The target is an XRE family transcriptional regulator from Kocuria.

Target sequence: MQYLRSVLPHGTISVMTTHKQLALSIRSRMALRDMTQAGLADAIGMGRSALSARMGGSREFTFSELQAIAAALGVSLRDLLPATEEEQR

Starting minibinder: SRREMIERILEEILRSVFEEPEDLEEALDVLLERIEEVNNAVLREAAEEGLGPANEEVEEEDQLIARMAIRLHQEIERYYRRKAQ

Folding the sequences together gives this model.
């Protein structure tokens, strides 16, 4: 228990780094399925411009949207979410 | 505050993950199941107040939950990776 608390950040993690990692994971899995961004938007019932804004980082994904994206890509949410920030840098 | 409540719940989830699951995949499944329960509860409470998922405040809370889910997913992976070394 004490070890987990000592390694947790006290503040928020950088949003810029987190969204880039997430967008990369989504794009990678779309490529495996030969799915376009427009195709993903249609599959999850999201507007194409709304998805583009989230993929580009101007807006954040909701948890509900991430669940829908994982389902559309045929992966678990555990597998969709990015690896550690330190490892990916 | 709602932010403080969410942070408290995340701390409780981390404690639960440390004490019960033996491997990374199980720990992440427990984490995400618990976070899904929180998100469903937040959405249910908003609906009882007549607020849909597109409401600005509800959307911001759902975005906060996503941000925290991503953060905790990464922290748990970091913990288990160091433990395996």
């Amino acid at each position: 228990m004490q070890y987990l608390r000592s390694v947790l950040p006290h503040g928020t993690i950088s949003v810029m780094t987190t969204h880039k990692q997430l967008a990369l994971s989504i794009r990678s899995r779309m490529a495996l399925r030969d799915m376009t961004q427009a195709g993903l938007a249609d599959a999850i019932g999201m507007g194409r411009s709304a998805l583009s804004a989230r993929m580009g980082g101007s807006r954040e994904f909701t948890f509900s949207e991430l669940q829908a994206i994982a389902a559309a890509l045929g992966v678990s949410l555990r597998d969709l979410l990015p690896a550690t920030e330190e490892e990916q840098r | 505050s709602r932010r403080e409540m969410i942070e408290r719940i995340l701390e409780e989830i981390l404690r639960s993950v440390f004490e019960e699951p033996e491997d990374l995949e199980e720990a992440l499944d427990v984490l995400l199941e618990r976070i899904e329960e929180v998100n469903n509860a937040v959405l249910r409470e908003a609906a009882e107040e007549g607020l849909g998922p597109a409401n600005e405040e509800v959307e911001e809370e759902d975005q906060l939950i996503a941000r925290m889910a991503i953060r905790l997913h990464q922290e748990i992976e970091r913990y288990y990776r160091r433990k395996a070394q």

All structures and binding changes here are computed from predicted interfaces, and none is measured.

## Design 1

The edits are p.Leu32Phe + p.Gln74Arg. Binder Leu32 packs against target Leu77, Arg78 and Leu81, while Gln74 hydrogen-bonds to target Gln21 and the Ala83 backbone. Computed binding is about level, so the starting design remains the baseline. Phe32 keeps the leucine's partners, and Arg74 switches to target Thr18 and Thr84. With some neighboring contacts also lost, this looks like an even trade.

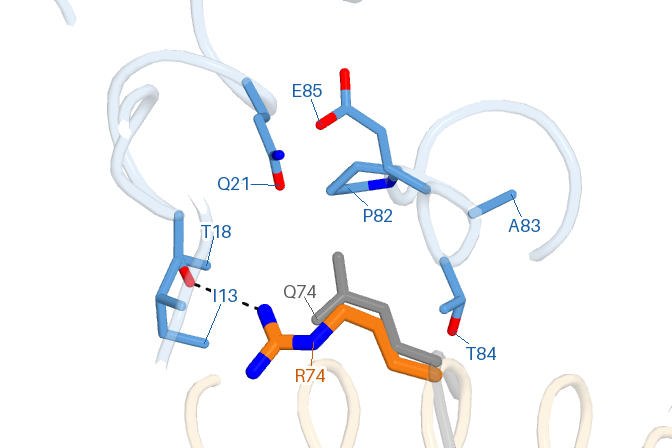
p.Gln74Arg near target Thr18, Gln21 and Thr84, with the old side chain gray, the new one orange and target residues blue. These views use one predicted model apiece and draw its polar contacts as dashes; the discussion ignores those that don't recur across predictions.

## Design 2

In p.Arg67Tyr + p.Ala69Ser, the binder's third helix changes twice. Arg67 forms a salt bridge with target Glu60, and Ala69 lies against target Phe63. The design underperforms badly in silico and has no reliable pose. Losing a charge pair or putting a hydroxyl against the aromatic ring could each be responsible.

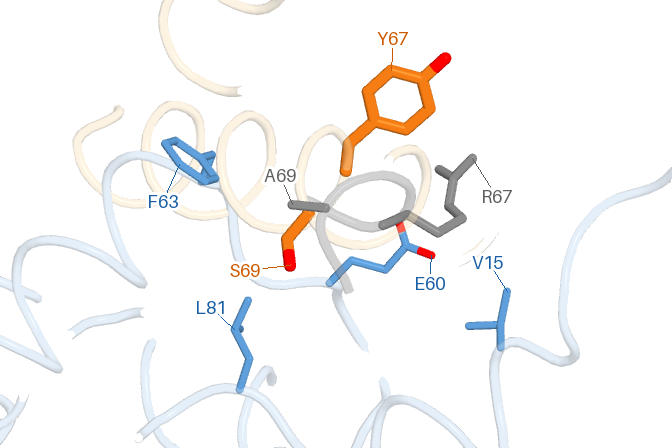
p.Arg67Tyr + p.Ala69Ser on the baseline pose, near target Glu60 and Phe63.

## Design 3

Next comes p.Ala66Arg + p.Ile70Tyr. Binder Ala66 sits against target Thr62 and Phe63, and Ile70 against target Thr18 and Pro82. Computed binding goes down sharply, and the model cannot place the binder with confidence. Both replacements are bulkier, so crowding is a plausible cause.

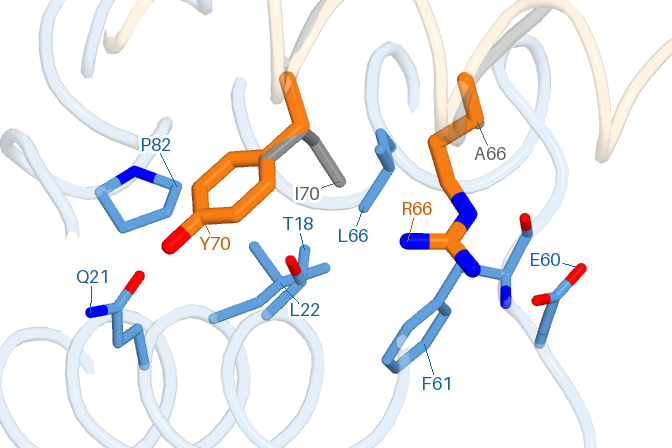
p.Ala66Arg + p.Ile70Tyr on the baseline pose, near target Thr18, Phe61 and Pro82.

## Design 4

This design carries p.Leu43Ile + p.Asp62Ile. Binder Leu43 only grazes target Ser64. Asp62 packs on target Thr62 and hydrogen-bonds to the Phe63 and Ser64 backbone and the Ser64 hydroxyl. The pair is predicted to destabilize the complex severely, leaving no dependable pose. Asp62 appears to cap the start of a target helix, which an isoleucine side chain cannot do, so that edit is the likelier cause.

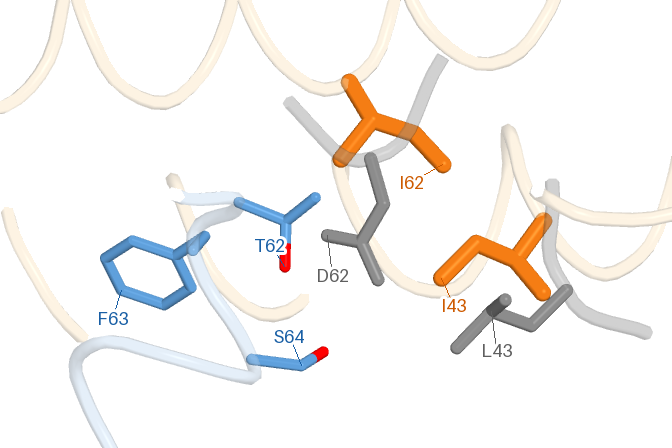
p.Leu43Ile + p.Asp62Ile beside target Thr62, Phe63 and Ser64.

## Design 5

With p.Glu11Tyr + p.Glu59Arg, two binder acids are replaced. Glu11 has no lasting target contact, while Glu59 forms salt bridges with target Arg54 and Arg59 but lies near target Glu65. Computed binding hardly moves, and the baseline stays. Tyr11 reaches target Leu4 and Leu8, and the new arginine faces the like charge of target Arg59. The added packing may offset the lost bridges, or those bridges may contribute little.

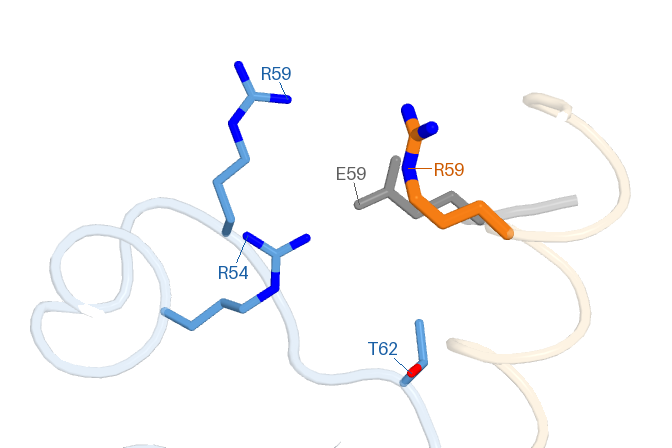
p.Glu59Arg near target Arg54, Arg59 and Thr62.

## Design 6

Here the edits are p.Leu43Gln + p.Ile70Gln. Binder Leu43 brushes target Ser64, and Ile70 packs on target Thr18 and Pro82. The design falls far short of the baseline in silico, with its placement uncertain. A flexible, polar glutamine probably substitutes poorly for the compact isoleucine, though position 43 may contribute.

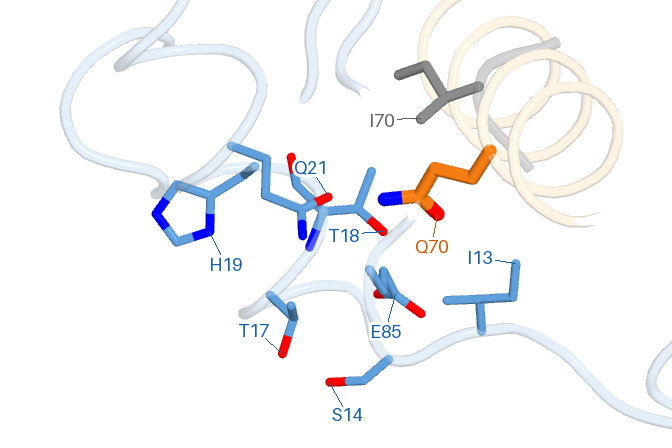
p.Ile70Gln on the baseline pose, near target Thr18 and Gln21.

## Design 7

The pair p.Glu19Lys + p.Gln74Asn changes binder Glu19, which has no steady partner, and Gln74, which bonds to target Gln21 and Ala83. Computed binding drops steeply, and no trustworthy pose emerges. Asparagine may be too short to reach across, whereas the longer arginine found other partners. The charge reversal at 19 cannot be excluded.

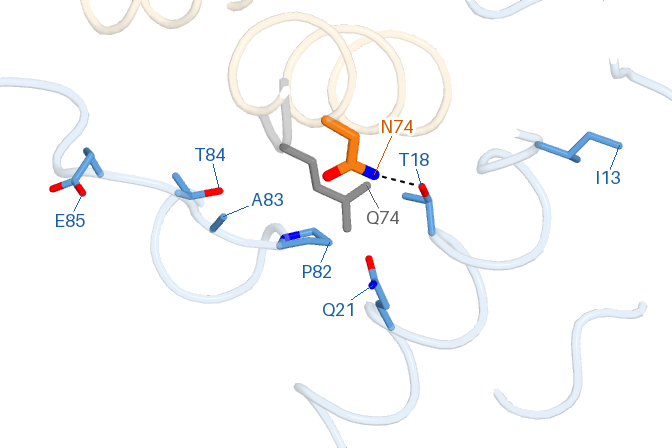
p.Gln74Asn near target Gln21, Pro82 and Ala83.

## Design 8

In p.Arg3Leu + p.Leu32Ala, binder Arg3 makes no regular target contact, while Leu32 rests on target Leu77, Arg78 and Leu81. The result is a large predicted destabilization of the complex. Neither new residue holds a target contact, and gains elsewhere, including a salt bridge from binder Arg81 to target Glu85, do not compensate. Position 32 probably needs more reach than alanine offers.

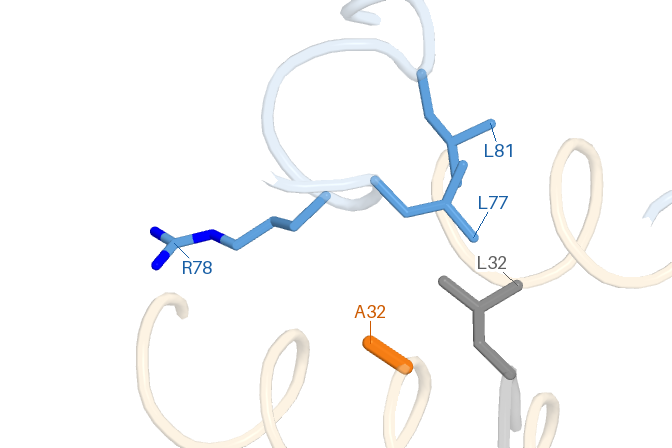
p.Leu32Ala opposite target Leu77, Arg78 and Leu81.

## Design 9

The next edits are p.Leu24Glu + p.Glu77Gln. Binder Leu24 has no consistent target partner, and Glu77 packs on target Thr84 and bonds to its backbone. Computed binding goes up, and this design becomes the baseline. Gln77 keeps those contacts and also touches target Ala83, while Glu24 stays clear. Removing a charge near the target's acidic tail may help, but the edits are not separated.

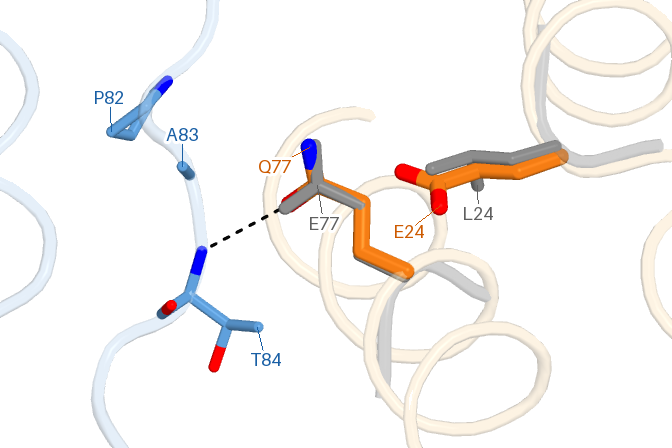
p.Leu24Glu + p.Glu77Gln with target Pro82, Ala83 and Thr84, the old binder overlaid on the new pose.

## Design 10

Both sites in p.Glu36Asn + p.Ala69Glu touch target Phe63, and binder Glu36 also hydrogen-bonds to target Gln67. The design underperforms by a wide margin in silico, without a credible pose. A carboxylate pressed against the ring at position 69 seems the larger liability, although Asn36 also has less reach.

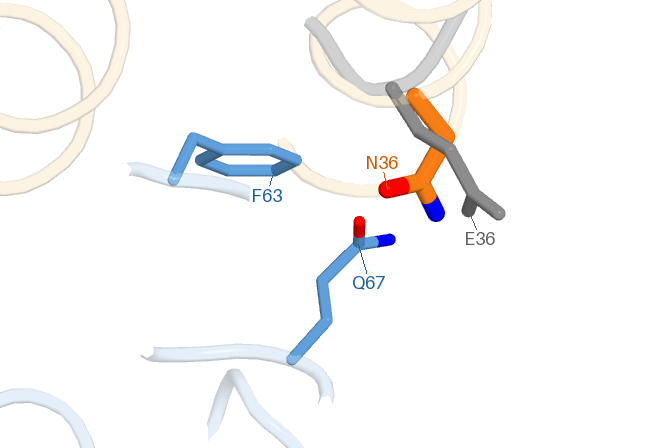
p.Glu36Asn on the baseline pose, near target Phe63 and Gln67.

## Design 11

This time the edits are p.Leu32Glu + p.Glu36Arg. Binder Leu32 packs on target Leu77, Arg78 and Leu81, and Glu36 contacts target Phe63 and Gln67. Predicted stability is essentially unchanged, so neither edit is kept. Glu32 gives up both leucines but packs and forms a salt bridge with target Arg78, while Arg36 only skims its partners. The charge pair may repay the lost packing.

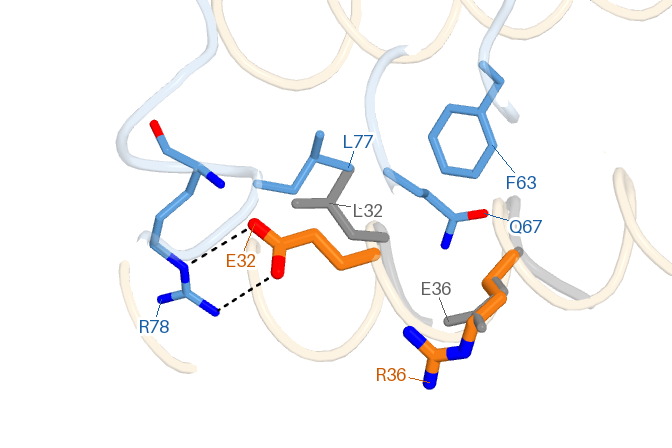
p.Leu32Glu + p.Glu36Arg near target Phe63, Gln67 and Arg78, the old binder overlaid on the new pose.

## Design 12

In p.Glu25Asp + p.Gln77Glu, binder Glu25 packs on target Arg78, and Gln77, which contacts target Ala83 and Thr84, reverts to its original residue. Computed binding goes down. Asp25 adds a salt bridge and a backbone hydrogen bond with target Arg78, and Glu77 keeps the glutamine's contacts, so contacts do not explain the decline. It does fit a preference for a neutral residue at 77.

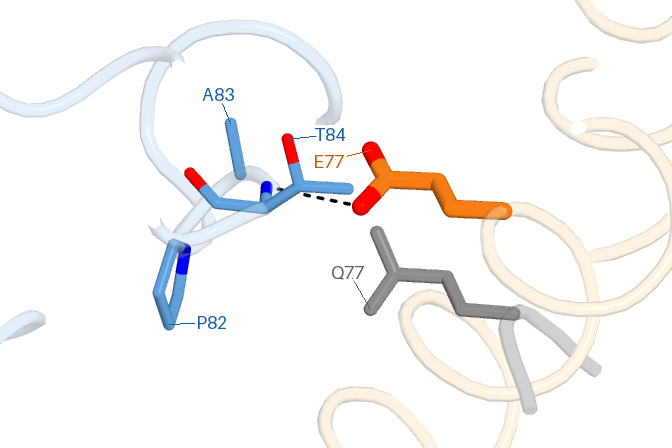
p.Gln77Glu beside target Pro82, Ala83 and Thr84.

## Design 13

The edits p.Ala66Glu + p.Arg67Ala alter adjacent binder residues: Ala66 against target Thr62 and Phe63, and Arg67 paired with target Glu60. They are predicted to destabilize the complex greatly, and the pose is unresolved. Adding an acid near target Glu60 while removing its positive partner is probably unfavorable, as is extra bulk at 66.

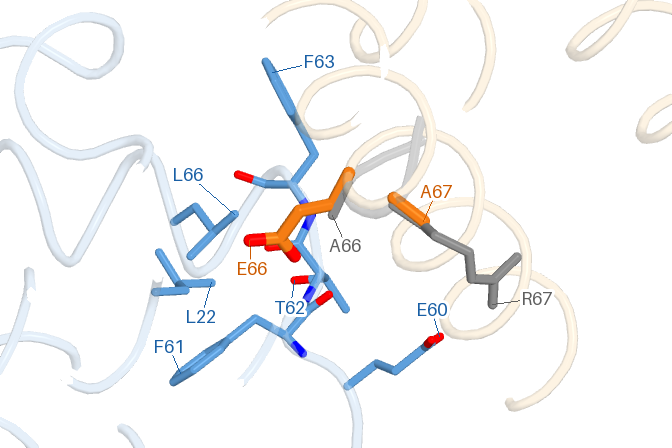
p.Ala66Glu + p.Arg67Ala on the baseline pose, near target Glu60, Thr62 and Phe63.

## Design 14

For p.Leu43Tyr + p.Ala69Gln, the original binder contacts are a light touch from Leu43 on target Ser64 and packing of Ala69 on target Phe63. Computed binding falls a long way. Tyr43 remains peripheral, while Gln69 touches target Phe63 and Leu81. Binder Leu32 shifts to target Phe63, losing Arg78 and Leu81, and binder Ile70 loses target Pro82. The glutamine seems to disturb the packing around it.

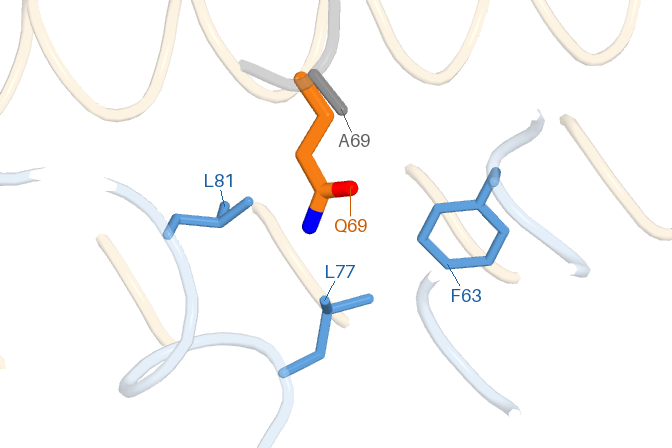
p.Ala69Gln among target Phe63, Leu77 and Leu81, the old binder overlaid on the new pose.

## Design 15

Now p.Arg3Leu + p.Asn39His is applied. Binder Arg3 has no steady target contact, while Asn39 packs on target Phe63 and hydrogen-bonds to Ser64. The design outperforms the baseline in silico and replaces it. His39 retains both interactions and adds packing on target Ser64. Binder Asp62 gains packing on target Phe63, and Gln74 a bond to the target's Pro82 backbone. Since Leu3 makes no lasting contact, the histidine, combining a flat ring with hydrogen bonding, is the likelier contributor.

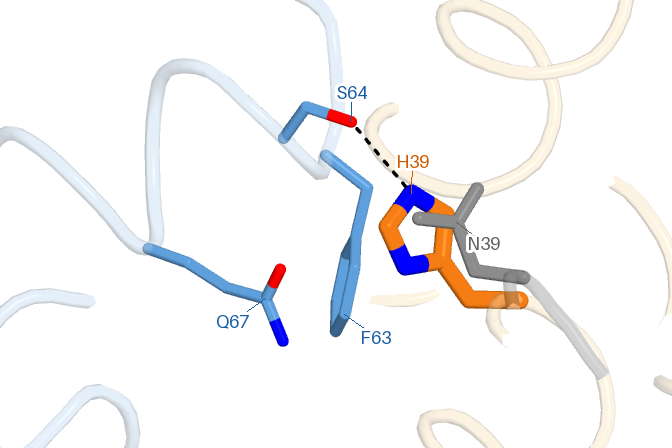
p.Asn39His beside target Phe63, Ser64 and Gln67.

## Design 16

The combination p.Glu59Asp + p.Arg67Tyr affects binder Glu59, bridged to target Arg54 and Arg59, and binder Arg67, bridged to target Glu60. Computed binding goes down heavily, with no convincing pose. Even charge reversal at 59 was tolerated alongside Tyr11, whereas Tyr67 has now accompanied two large losses, so suspicion falls on the missing Glu60 bridge.

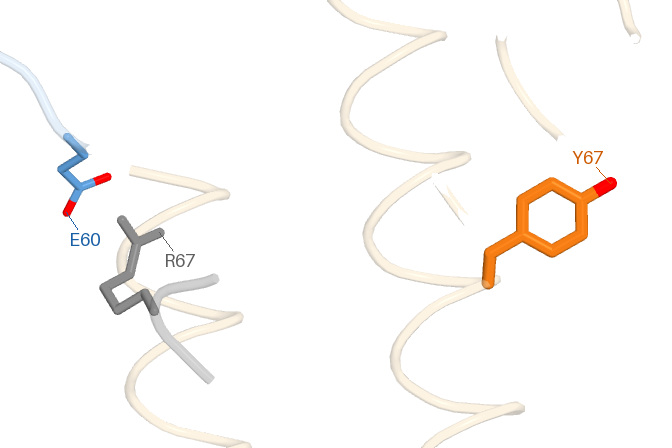
p.Arg67Tyr on the baseline pose, opposite target Glu60.

## Design 17

In p.Leu32Gln + p.Ala66Ile, binder Leu32 contacts target Arg78 and Leu81, and Ala66 contacts target Thr62 and Phe63. The design greatly underperforms in silico and cannot be positioned reliably. Position 32 has accepted other long side chains, while basic, acidic and now hydrophobic replacements at 66 all accompany steep losses. That points to limited room at 66.

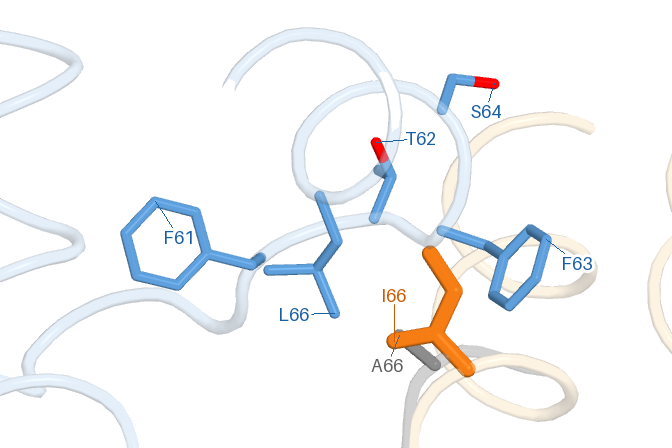
p.Ala66Ile on the baseline pose, near target Phe61, Thr62 and Phe63.

## Design 18

The edits are p.Arg67Asn + p.Ile70Phe. Binder Arg67 packs and pairs with target Glu60, and Ile70 lies on target Thr18 and Pro82. A major destabilization of the complex is predicted, with the pose in doubt. Asparagine cannot form the salt bridge, and phenylalanine, though hydrophobic, may be the wrong shape. Either could account for the result.

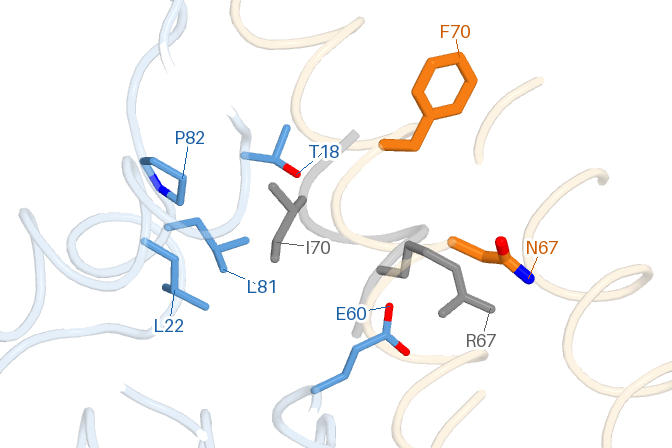
p.Arg67Asn + p.Ile70Phe on the baseline pose, near target Thr18, Glu60 and Pro82.

## Design 19

With p.Glu25Met + p.Asp62Glu, the sites are binder Glu25, now salt-bridged and hydrogen-bonded to target Arg78, and Asp62, which caps the target helix at Phe63 and Ser64. Computed binding holds about steady, and the baseline stands. Met25 keeps only the packing on target Arg78. Glu62 loses some contact with target Phe63 but retains the backbone pairing and the Ser64 bonds, suggesting that either carboxylate can serve here.

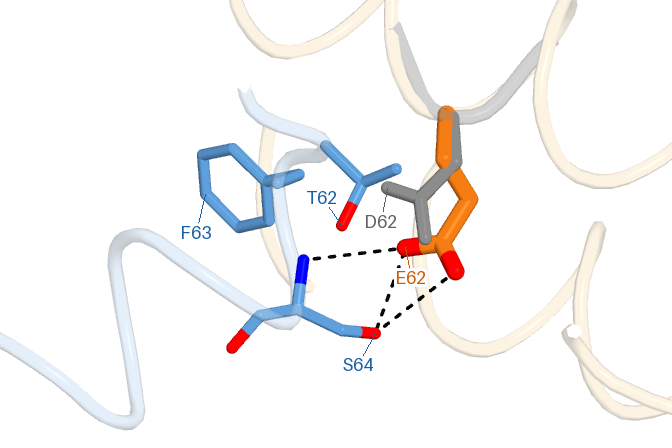
p.Asp62Glu beside target Thr62, Phe63 and Ser64.

## The resulting binder

The best overall is design 15, carrying p.Arg3Leu + p.Leu24Glu + p.Asn39His + p.Glu77Gln. Its computed binding is far above that of the starting design, and its predicted interface is confident.

Final sequence: SRLEMIERILEEILRSVFEEPEDEEEALDVLLERIEEVHNAVLREAAEEGLGPANEEVEEEDQLIARMAIRLHQEIQRYYRRKAQ

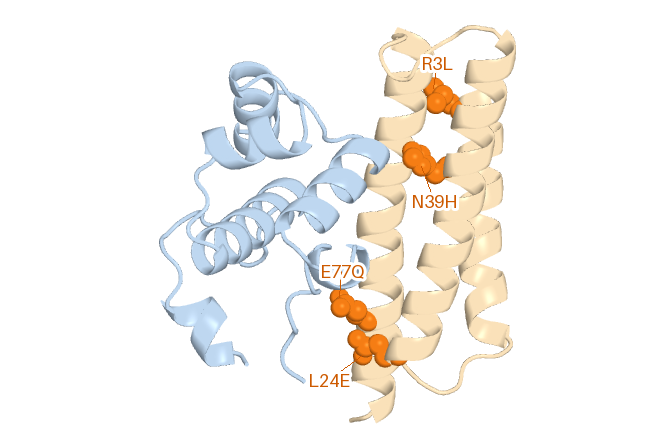
The final complex, with the target pale blue, the binder pale orange and side chains that differ from the start as orange spheres.

The predictions favor a binder that closely surrounds target Phe63, using Ile35, Glu36, His39 and Ile65, with small alanines at 66 and 69. Beside these, they favor a carboxylate at binder 62 to cap the target helix, Arg67 to pair with target Glu60, and Ile70 against target Thr18 and Pro82. Along target Pro82 to Thr84, the preferred binder residues are glutamines at 74 and 77, which hydrogen-bond to the backbone.

Target Arg78 is met by binder Glu25, Leu28, Asp29 and Leu32. Position 32 appears to accept either a large hydrophobic residue or a glutamate, and the charges at 25 and 59 seem negotiable. Because edits came in pairs, these assignments are inferences, but the predictions argue against enlarging or adding polarity at 66 and 69, removing the charge at 62 or 67, putting aromatic or polar residues at 70, and shortening 32 or 74.